Designing a nanobody against UPF0102 protein CO149_00475

The target is UPF0102 protein CO149_00475 from Nitrospirota, possibly a single domain of it, with this sequence: MTTPSQQFGRSAEELAEEWLRKKGYRILERNLRVGRGELDLIAQHHDTLVFIEVKGRRTNQFGGAPYAIDARKKRQIIKLASSYLAQHGLSNQFCRFDVILIAGTTQGSPKLTHLEQAFEVSSSDWQW

The starting nanobody, numbered sequentially rather than by an antibody scheme, is: EVQLVESGGGLVQAGGSLRLSCVASGITVSDSILAWYRQPPGNERDWVATIGSGRTNYADSVKGRFTVSRDNAKNTLYLQMNSLEPEDTATYYCWDLANRIWGQGTLVTVSS

Here is the predicted structure of the unmutated complex.
Amino acid sequence: MTTPSQQFGRSAEELAEEWLRKKGYRILERNLRVGRGELDLIAQHHDTLVFIEVKGRRTNQFGGAPYAIDARKKRQIIKLASSYLAQHGLSNQFCRFDVILIAGTTQGSPKLTHLEQAFEVSSSDWQW
Amino acid sequence: EVQLVESGGGLVQAGGSLRLSCVASGITVSDSILAWYRQPPGNERDWVATIGSGRTNYADSVKGRFTVSRDNAKNTLYLQMNSLEPEDTATYYCWDLANRIWGQGTLVTVSS
């Protein structure tokens, strides 16, 4: 078990960033406000732009169901990503949407699962 | 230290062609999201094109006339400009998204 400093423990986002850097990602944005919404992490892996949603859970239960992002959250992420892409001249650029799940955040060694390309975006998804 | 150096600008007649280069150091162009911008005299910088993830995006004003490419061996980004118009007159800059670094620019002048 890693002992935190005199401050409280690390957030799910901090753990996700550490994991991503070890995997060769460059973090471009953290908790970026886009209008009324927020994108958790935006990173670059090689020359690919990656939008990353981070989800933390208190405990890690045996045989939990596979994660599935709900349609409303997917549409929200796509809308926010579209705004970011337009701001940077990237509107037609391929980008990847990932999810990082962190379980057991209140217990010893948290478990991290990185779901690369957790969903795909169709042309109809860009119309919101 | 990341550095981007543009070159290849000059005077060219309308209808002509020109190729700009952006030599990079401190980054690897094949692992980067890179863009070309241009600044017409007395105006703001306008986005021209972006390359990354196996795709290249172009501003509507340059589609079909401009092409971006990379030479990994020379660590260089190129902008091929064909069918140039006087409205293409500008200082052209390359830009690296991850480091938010600009080059110093190269001037292109298109005469009528």
């Amino acid at each position: 078990m890693t002992t935190p400093s005199q401050q409280f423990g690390r957030s799910a986002e901090e753990l996700a960033e550490e994991w991503l850097r070890k995997k060769g990602y460059r973090i471009l944005e953290r908790n970026l406000r886009v209008g009324r919404g927020e994108l958790d992490l935006i990173a670059q892996h090689h020359d690919t732009l990656v939008f990353i949603e981070v989800k933390g859970r208190r405990t890690n239960q045996f045989g939990g169901a596979p994660y599935a992002i709900d349609a409303r959250k997917k549409r929200q992420i796509i809308k926010l990503a579209s705004s970011y892409l337009a701001q940077h001249g990237l509107s037609n650029q391929f980008c990847r949407f990932d999810v990082i799940l962190i379980a057991g955040t209140t217990q010893g060694s948290p478990k991290l699962t990185h779901l690369e390309q957790a969903f795909e975006v169709s042309s109809s998804d860009w119309q919101w | 230290e990341v550095q981007l150096v543009e070159s290849g600008g000059g005077l060219v007649q309308a209808g002509g062609s020109l190729r700009l280069s952006c030599v990079a150091s401190g980054i690897t162009v094949s692992d980067s999201i890179l863009a070309w911008y241009r600044q017409p005299p007395g105006n703001e910088r306008d986005w021209v094109a972006t390359i990354g993830s196996g795709r290249t995006n172009y501003a509507d004003s340059v589609k079909g006339r401009f092409t971006v490419s990379r030479d990994n061996a020379k660590n260089t980004l190129y902008l091929q400009m064909n069918s140039l118009e006087p409205e293409d007159t500008a200082t052209y800059y390359c830009w690296d998204l991850a480091n938010r670094i600009w080059g110093q620019g190269t001037l292109v002048t298109v005469s009528s």

All structures here are computed, and so is every verdict on whether a mutation strengthens, weakens or preserves binding; nothing is measured.

The first candidate, Leu97→Met in the binder's CDR3, is expected to be a weaker binder than the starting design. Leucine rests against the target's Leu28 and His88. Methionine keeps His88 and reaches the target's Leu49, Tyr84 and Leu90, but gives up Leu28. Touching more residues is evidently not enough, perhaps because a flexible chain costs more to hold in place than a compact, branched one. The starting design remains the running best.

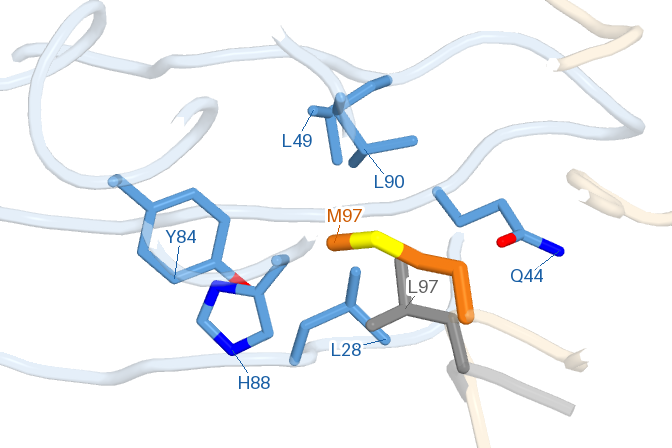
Leu97→Met near the target's Leu28, Leu49, Tyr84, His88 and Leu90, with the old side chain in gray, the new one in orange and target residues in blue. Here and below, any dashes link polar atoms that lie close in one sampled model; the description keeps to bonds found in a majority of the models.

With Asp31→His in CDR1, predicted affinity is lower. Aspartate lies against the target's His46 and hydrogen-bonds to it, while its backbone bonds to the target's Gln44. Histidine still lies against His46 but makes neither bond, and the binder's Arg55 loses contact with the target's Phe94. The ring seems a poor substitute for a carboxylate as a polar partner here, and the mutation is dropped.

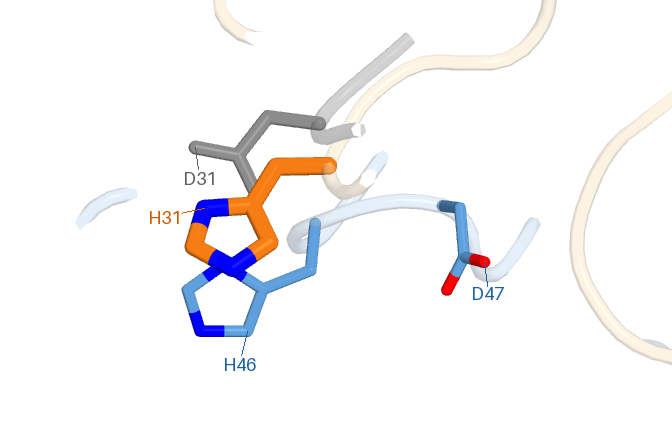
Asp31→His beside the target's His46 and Asp47.

Gly52→Arg in CDR2 is predicted to be strongly deleterious. Glycine only grazes the target's Asp47 and Gln93, and with arginine the binder can no longer be placed reliably, so there are no new contacts to interpret. Although the nearby acid might look like a salt-bridge partner, a long, charged side chain may simply not fit this space. Gly52 stays.

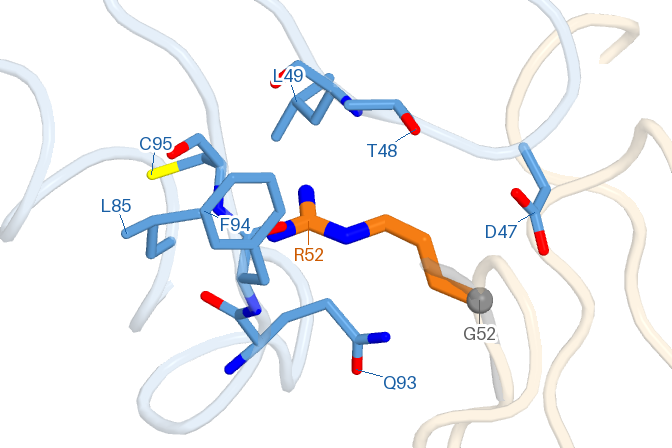
Gly52→Arg, with the variant laid onto the earlier design's pose, near the target's Asp47, Leu49, Gln93 and Phe94.

The modelled interface improves with Ser53→Ala, also in CDR2. Serine hydrogen-bonds to the backbone of the target's Asp47 and Phe94, makes further bonds to Asp47 through its own backbone, and rests on Phe94. Alanine instead sits against the target's Gln44 and Asp47, and its backbone bonds to Gln93.

The neighbors adjust too. The binder's Gly54 gains a backbone bond to the target's Gln93, and its Thr50 moves a hydrogen bond from the backbone of the target's Gly89 to that of His88, while settling against Gly89. The binder's Asp31 and Ile33 lose their packing on the target's His46 and Asp47, respectively. Removing the hydroxyl apparently lets the binder seat itself more favorably. This candidate becomes the running best.

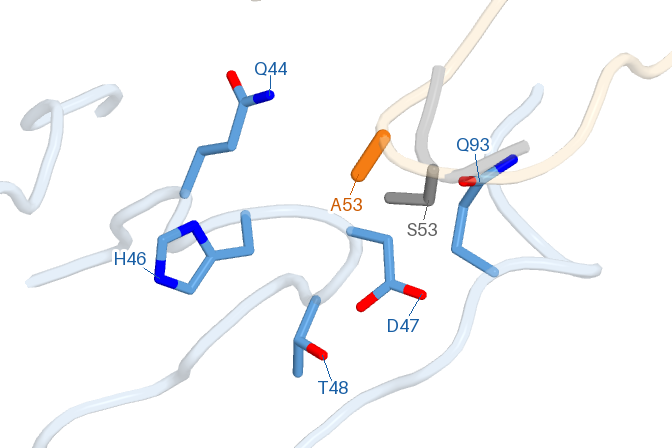
Ser53→Ala, with the old binder laid onto the new pose, near the target's Gln44, Asp47 and Gln93.

Arg100→Lys in CDR3 gives a candidate that is expected to be a stronger binder. Both residues form a salt bridge with the target's Glu29 and a hydrogen bond to the backbone of its Leu28. Arginine, however, also comes close to the target's Arg30, a like charge, and lysine does not. The likely benefit is the same attraction with less repulsion. Lys100 joins Ala53 in the running best.

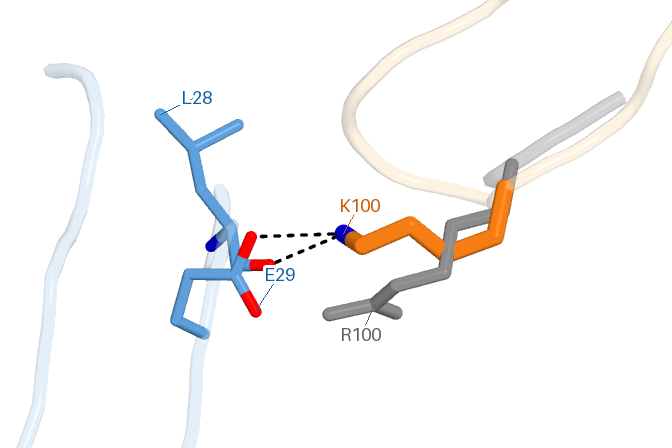
Arg100→Lys beside the target's Leu28 and Glu29.

Predicted affinity is far lower for Ile33→Asn in CDR1. Isoleucine leans on the target's Gln44, with the target's Leu28, Leu49 and Leu90 in the vicinity. With asparagine, no dependable binding arrangement emerges. A plausible reason is that a polar amide gives up water in these greasy surroundings and finds little in return. Ile33 is retained.

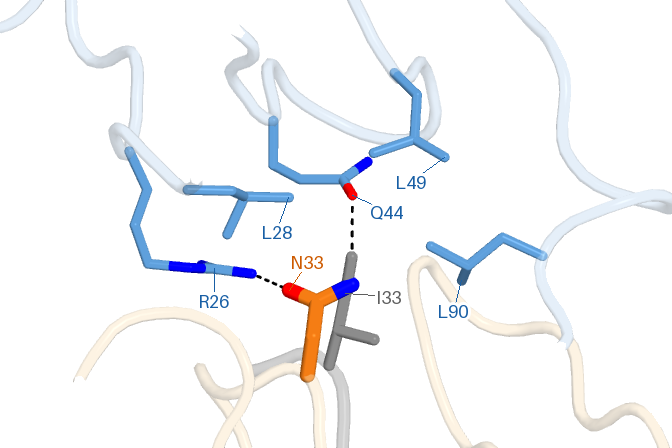
Ile33→Asn among the target's Leu28, Gln44, Leu49 and Leu90.

The modelled interface deteriorates sharply with Lys100→Ser. Lysine supplies the salt bridge to the target's Glu29 and the bond to the Leu28 backbone, whereas the serine candidate has no trustworthy placement on the target. Serine is uncharged and probably too short to reach either partner. Taken with the arginine comparison, this suggests that a long, positive side chain anchors this part of the interface. Lys100 stays.

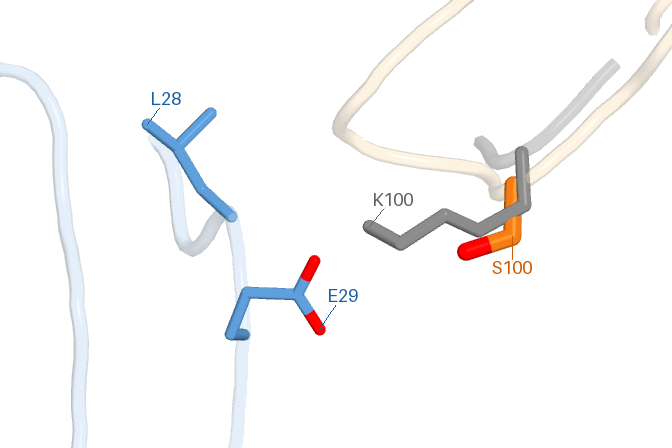
Lys100→Ser beside the target's Leu28 and Glu29.

Gly52→Leu is predicted to be beneficial. In the running best, glycine only brushes the target's Leu90 and Gln93; leucine fills space against the target's Asp47 and Gln93. The binder's Ile33 also gains contact with the target's Leu28 and Leu90. Meanwhile the binder's Arg55 shifts its packing from the target's Asn92 to Gln93, and Ala53 loses its backbone bond to Gln93.

The tighter packing appears to outweigh the lost bond. A medium-sized, uncharged side chain seems to suit this space better than arginine, although arginine was tried before the other mutations were in place. The running best now carries Gly52→Leu + Ser53→Ala + Arg100→Lys.

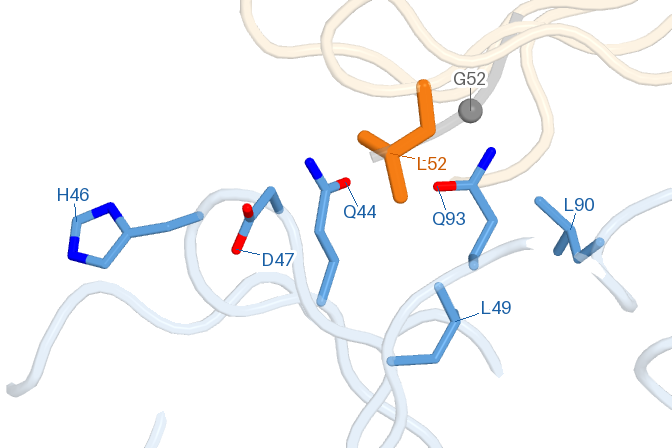
Gly52→Leu near the target's Asp47, Leu90 and Gln93.

Asp31→Glu leaves predicted affinity essentially unchanged. By now the backbone of the binder's residue 31 bonds to the target's Arg26 and Gln44. Glutamate preserves both bonds and, being one carbon longer, adds a salt bridge to Arg26. Such a bridge may earn little when it competes with water and restrains a flexible side chain. The running best keeps Asp31.

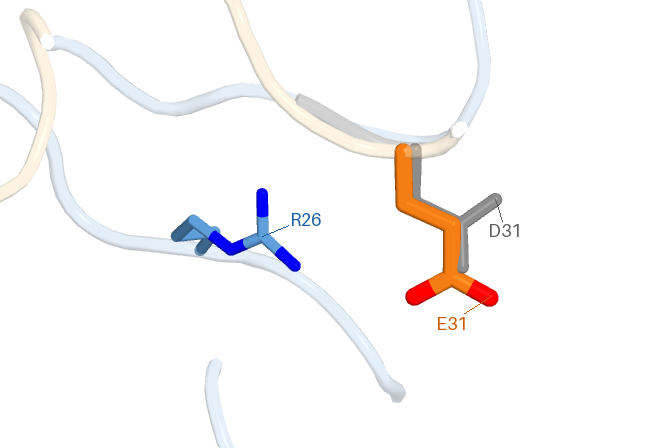
Asp31→Glu beside the target's Arg26.

The candidate with Arg55→Tyr in CDR2 is expected to be a weaker binder. Arginine lies along the target's Gln93 and bonds to it through the binder's backbone. Tyrosine stays against Gln93 and adds contact with the target's Phe94, but the backbone bond disappears. The added aromatic contact apparently does not repay that loss, and the mutation is set aside.

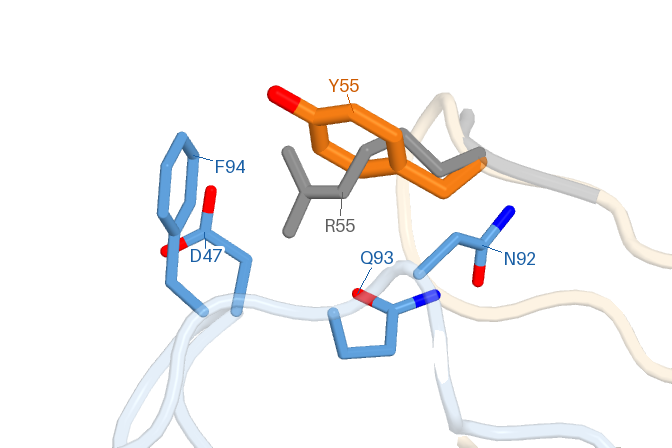
Arg55→Tyr near the target's Asn92, Gln93 and Phe94.

Arg55→Phe is predicted to be deleterious. Phenylalanine touches the target's Gln93, as arginine does, but lacks the backbone bond to it. Two binder neighbors also let go of the target's Asn92: Thr56 loses a backbone hydrogen bond and Asn57 loses its packing. Since both aromatic residues forfeit the bond to Gln93, a rigid ring probably disturbs how CDR2 lies along this target loop. Arg55 stays.

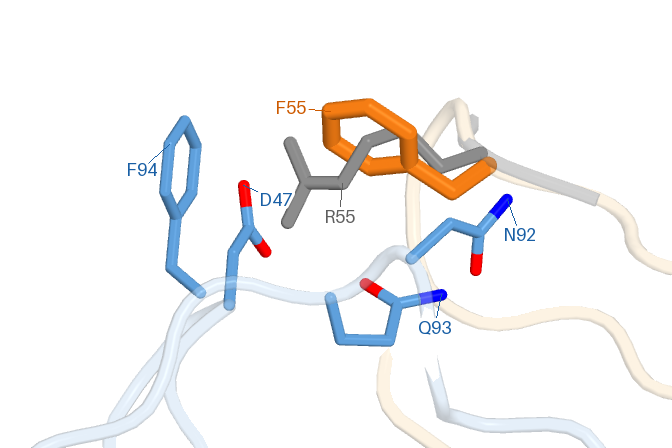
Arg55→Phe near the target's Asn92, Gln93 and Phe94.

Predicted affinity is lower with Ile33→Ala. Isoleucine now spans the target's Leu28, Gln44 and Leu90, while alanine hardly reaches Gln44. The binder's Leu52 picks up contact with Gln44, but nothing replaces the contacts with the two target leucines. Being nonpolar seems insufficient without the bulk to fill the site, and the running best is unchanged.

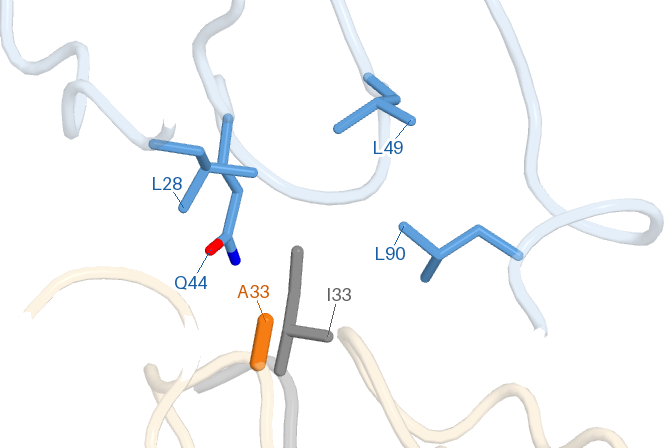
Ile33→Ala among the target's Leu28, Gln44, Leu49 and Leu90.

Ser32→Asn in CDR1 is predicted to be neutral. Serine and asparagine alike only skim the target's Arg26 and Gln44. With so little contact to gain or lose, exchanging one small polar side chain for another seems to matter little. Ser32 is kept.

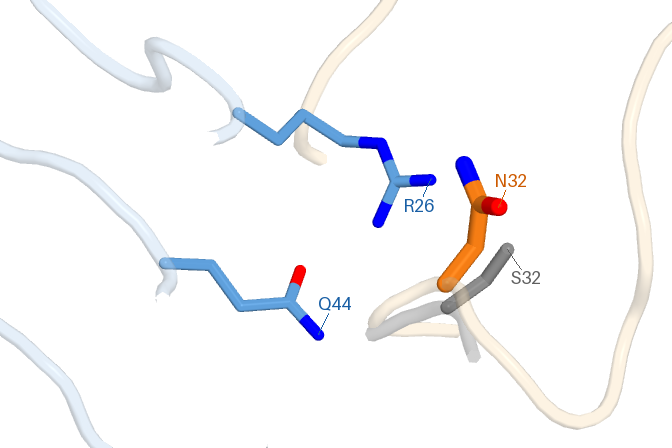
Ser32→Asn near the target's Arg26 and Gln44.

With Ile33→Leu, the modelled interface deteriorates. Of isoleucine's three target partners, leucine keeps Leu90 and loses Leu28 and Gln44. The binder's Leu52 gains contact with the target's Gln44 and Leu49, but its Thr50 and Arg55 no longer rest on the target's Gly89 and Gln93, respectively. Leucine and isoleucine are isomers, so shape is the likely cause: branching next to the backbone appears to fit this site better. Ile33 remains.

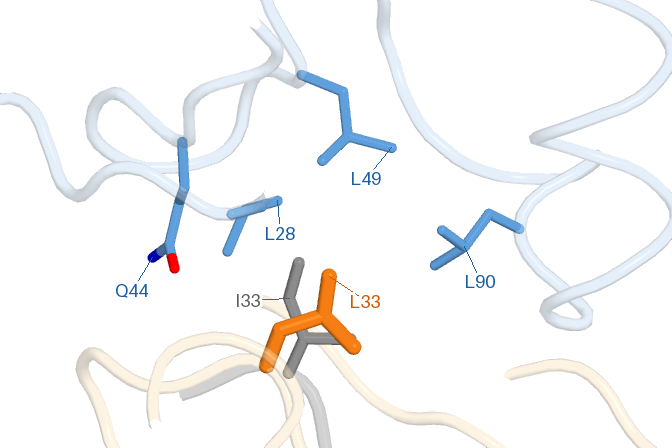
Ile33→Leu among the target's Leu28, Gln44, Leu49 and Leu90.

Leu52→Pro is expected to make a much weaker binder. Leucine contacts the target's Asp47 and Gln93; proline keeps Gln93 but exchanges Asp47 for Leu90. The binder's Asn57 gains a hydrogen bond to the target's Asn92, yet Thr56 loses its backbone bond to the same residue. The binder's Ile33 and Arg55 also lose their packing on the target's Leu28 and Gln93, respectively. Proline restricts the backbone and has no amide hydrogen, so it may distort CDR2 and unsettle the surrounding contacts. Leu52 stays.

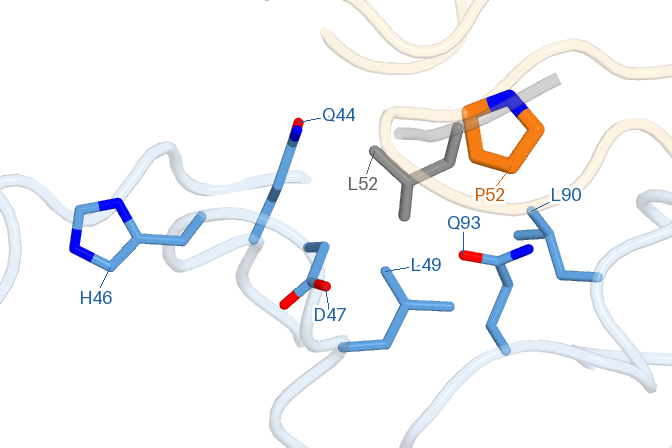
Leu52→Pro near the target's Asp47, Leu90 and Gln93.

For Arg55→Lys, predicted affinity is about the same. Lysine preserves both the packing on the target's Gln93 and the backbone bond to it, and adds a hydrogen bond to the backbone of the target's Asn92, with no evident net gain. Unlike the aromatic rings, another long, flexible, positive side chain seems to leave the loop's fit intact. The running best keeps Arg55.

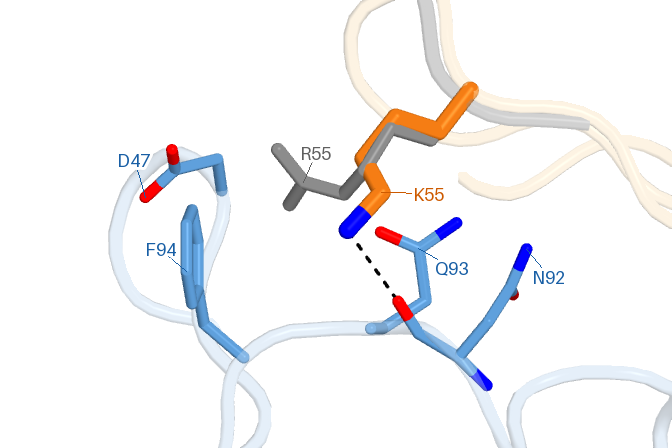
Arg55→Lys near the target's Asn92, Gln93 and Phe94.

The best design overall carries Gly52→Leu + Ser53→Ala + Arg100→Lys. Its interface is modelled with confidence, and it is expected to be a far stronger binder than the starting nanobody.

Its sequence is: EVQLVESGGGLVQAGGSLRLSCVASGITVSDSILAWYRQPPGNERDWVATILAGRTNYADSVKGRFTVSRDNAKNTLYLQMNSLEPEDTATYYCWDLANKIWGQGTLVTVSS

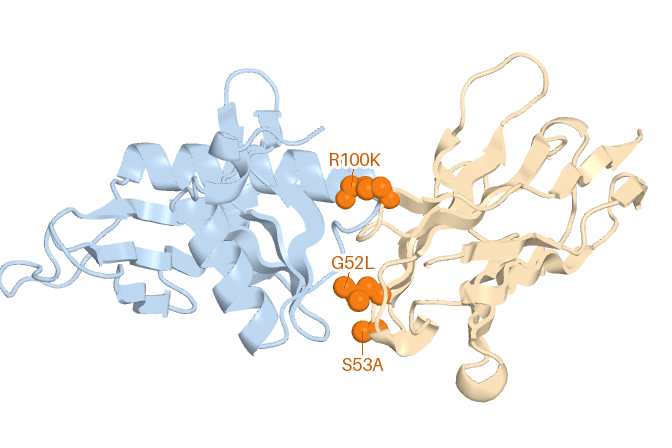
The whole final complex, with the target in pale blue, the binder in pale orange and the side chains that differ from the start as orange spheres.

Against this target, the predictions favor a binder with a positive charge at position 100, preferably lysine, to meet the target's Glu29 and the Leu28 backbone while staying clear of Arg30. They favor isoleucine at binder position 33, spanning the target's Leu28, Gln44 and Leu90, and leucine over methionine at 97, against the target's His88. In CDR2 they favor leucine at 52 and alanine at 53, both against the target's Asp47, with arginine or lysine at 55 to preserve the backbone bond to the target's Gln93. Either acidic residue serves at binder position 31, and serine or asparagine at 32. The binder's Trp47, Thr50, Thr56 and Asn57 hold the target loop from His88 to Asn92, and its Ala98 touches the target's Arg26, but none of these was varied.

The predictions most strongly disfavor arginine or proline at binder position 52, asparagine at 33 and serine at 100. They also argue against aromatic rings at 55, histidine at 31, and a smaller or differently branched side chain at 33. An extra contact does not by itself raise predicted affinity; this target appears to reward side chains that fit while leaving the neighboring interactions largely intact.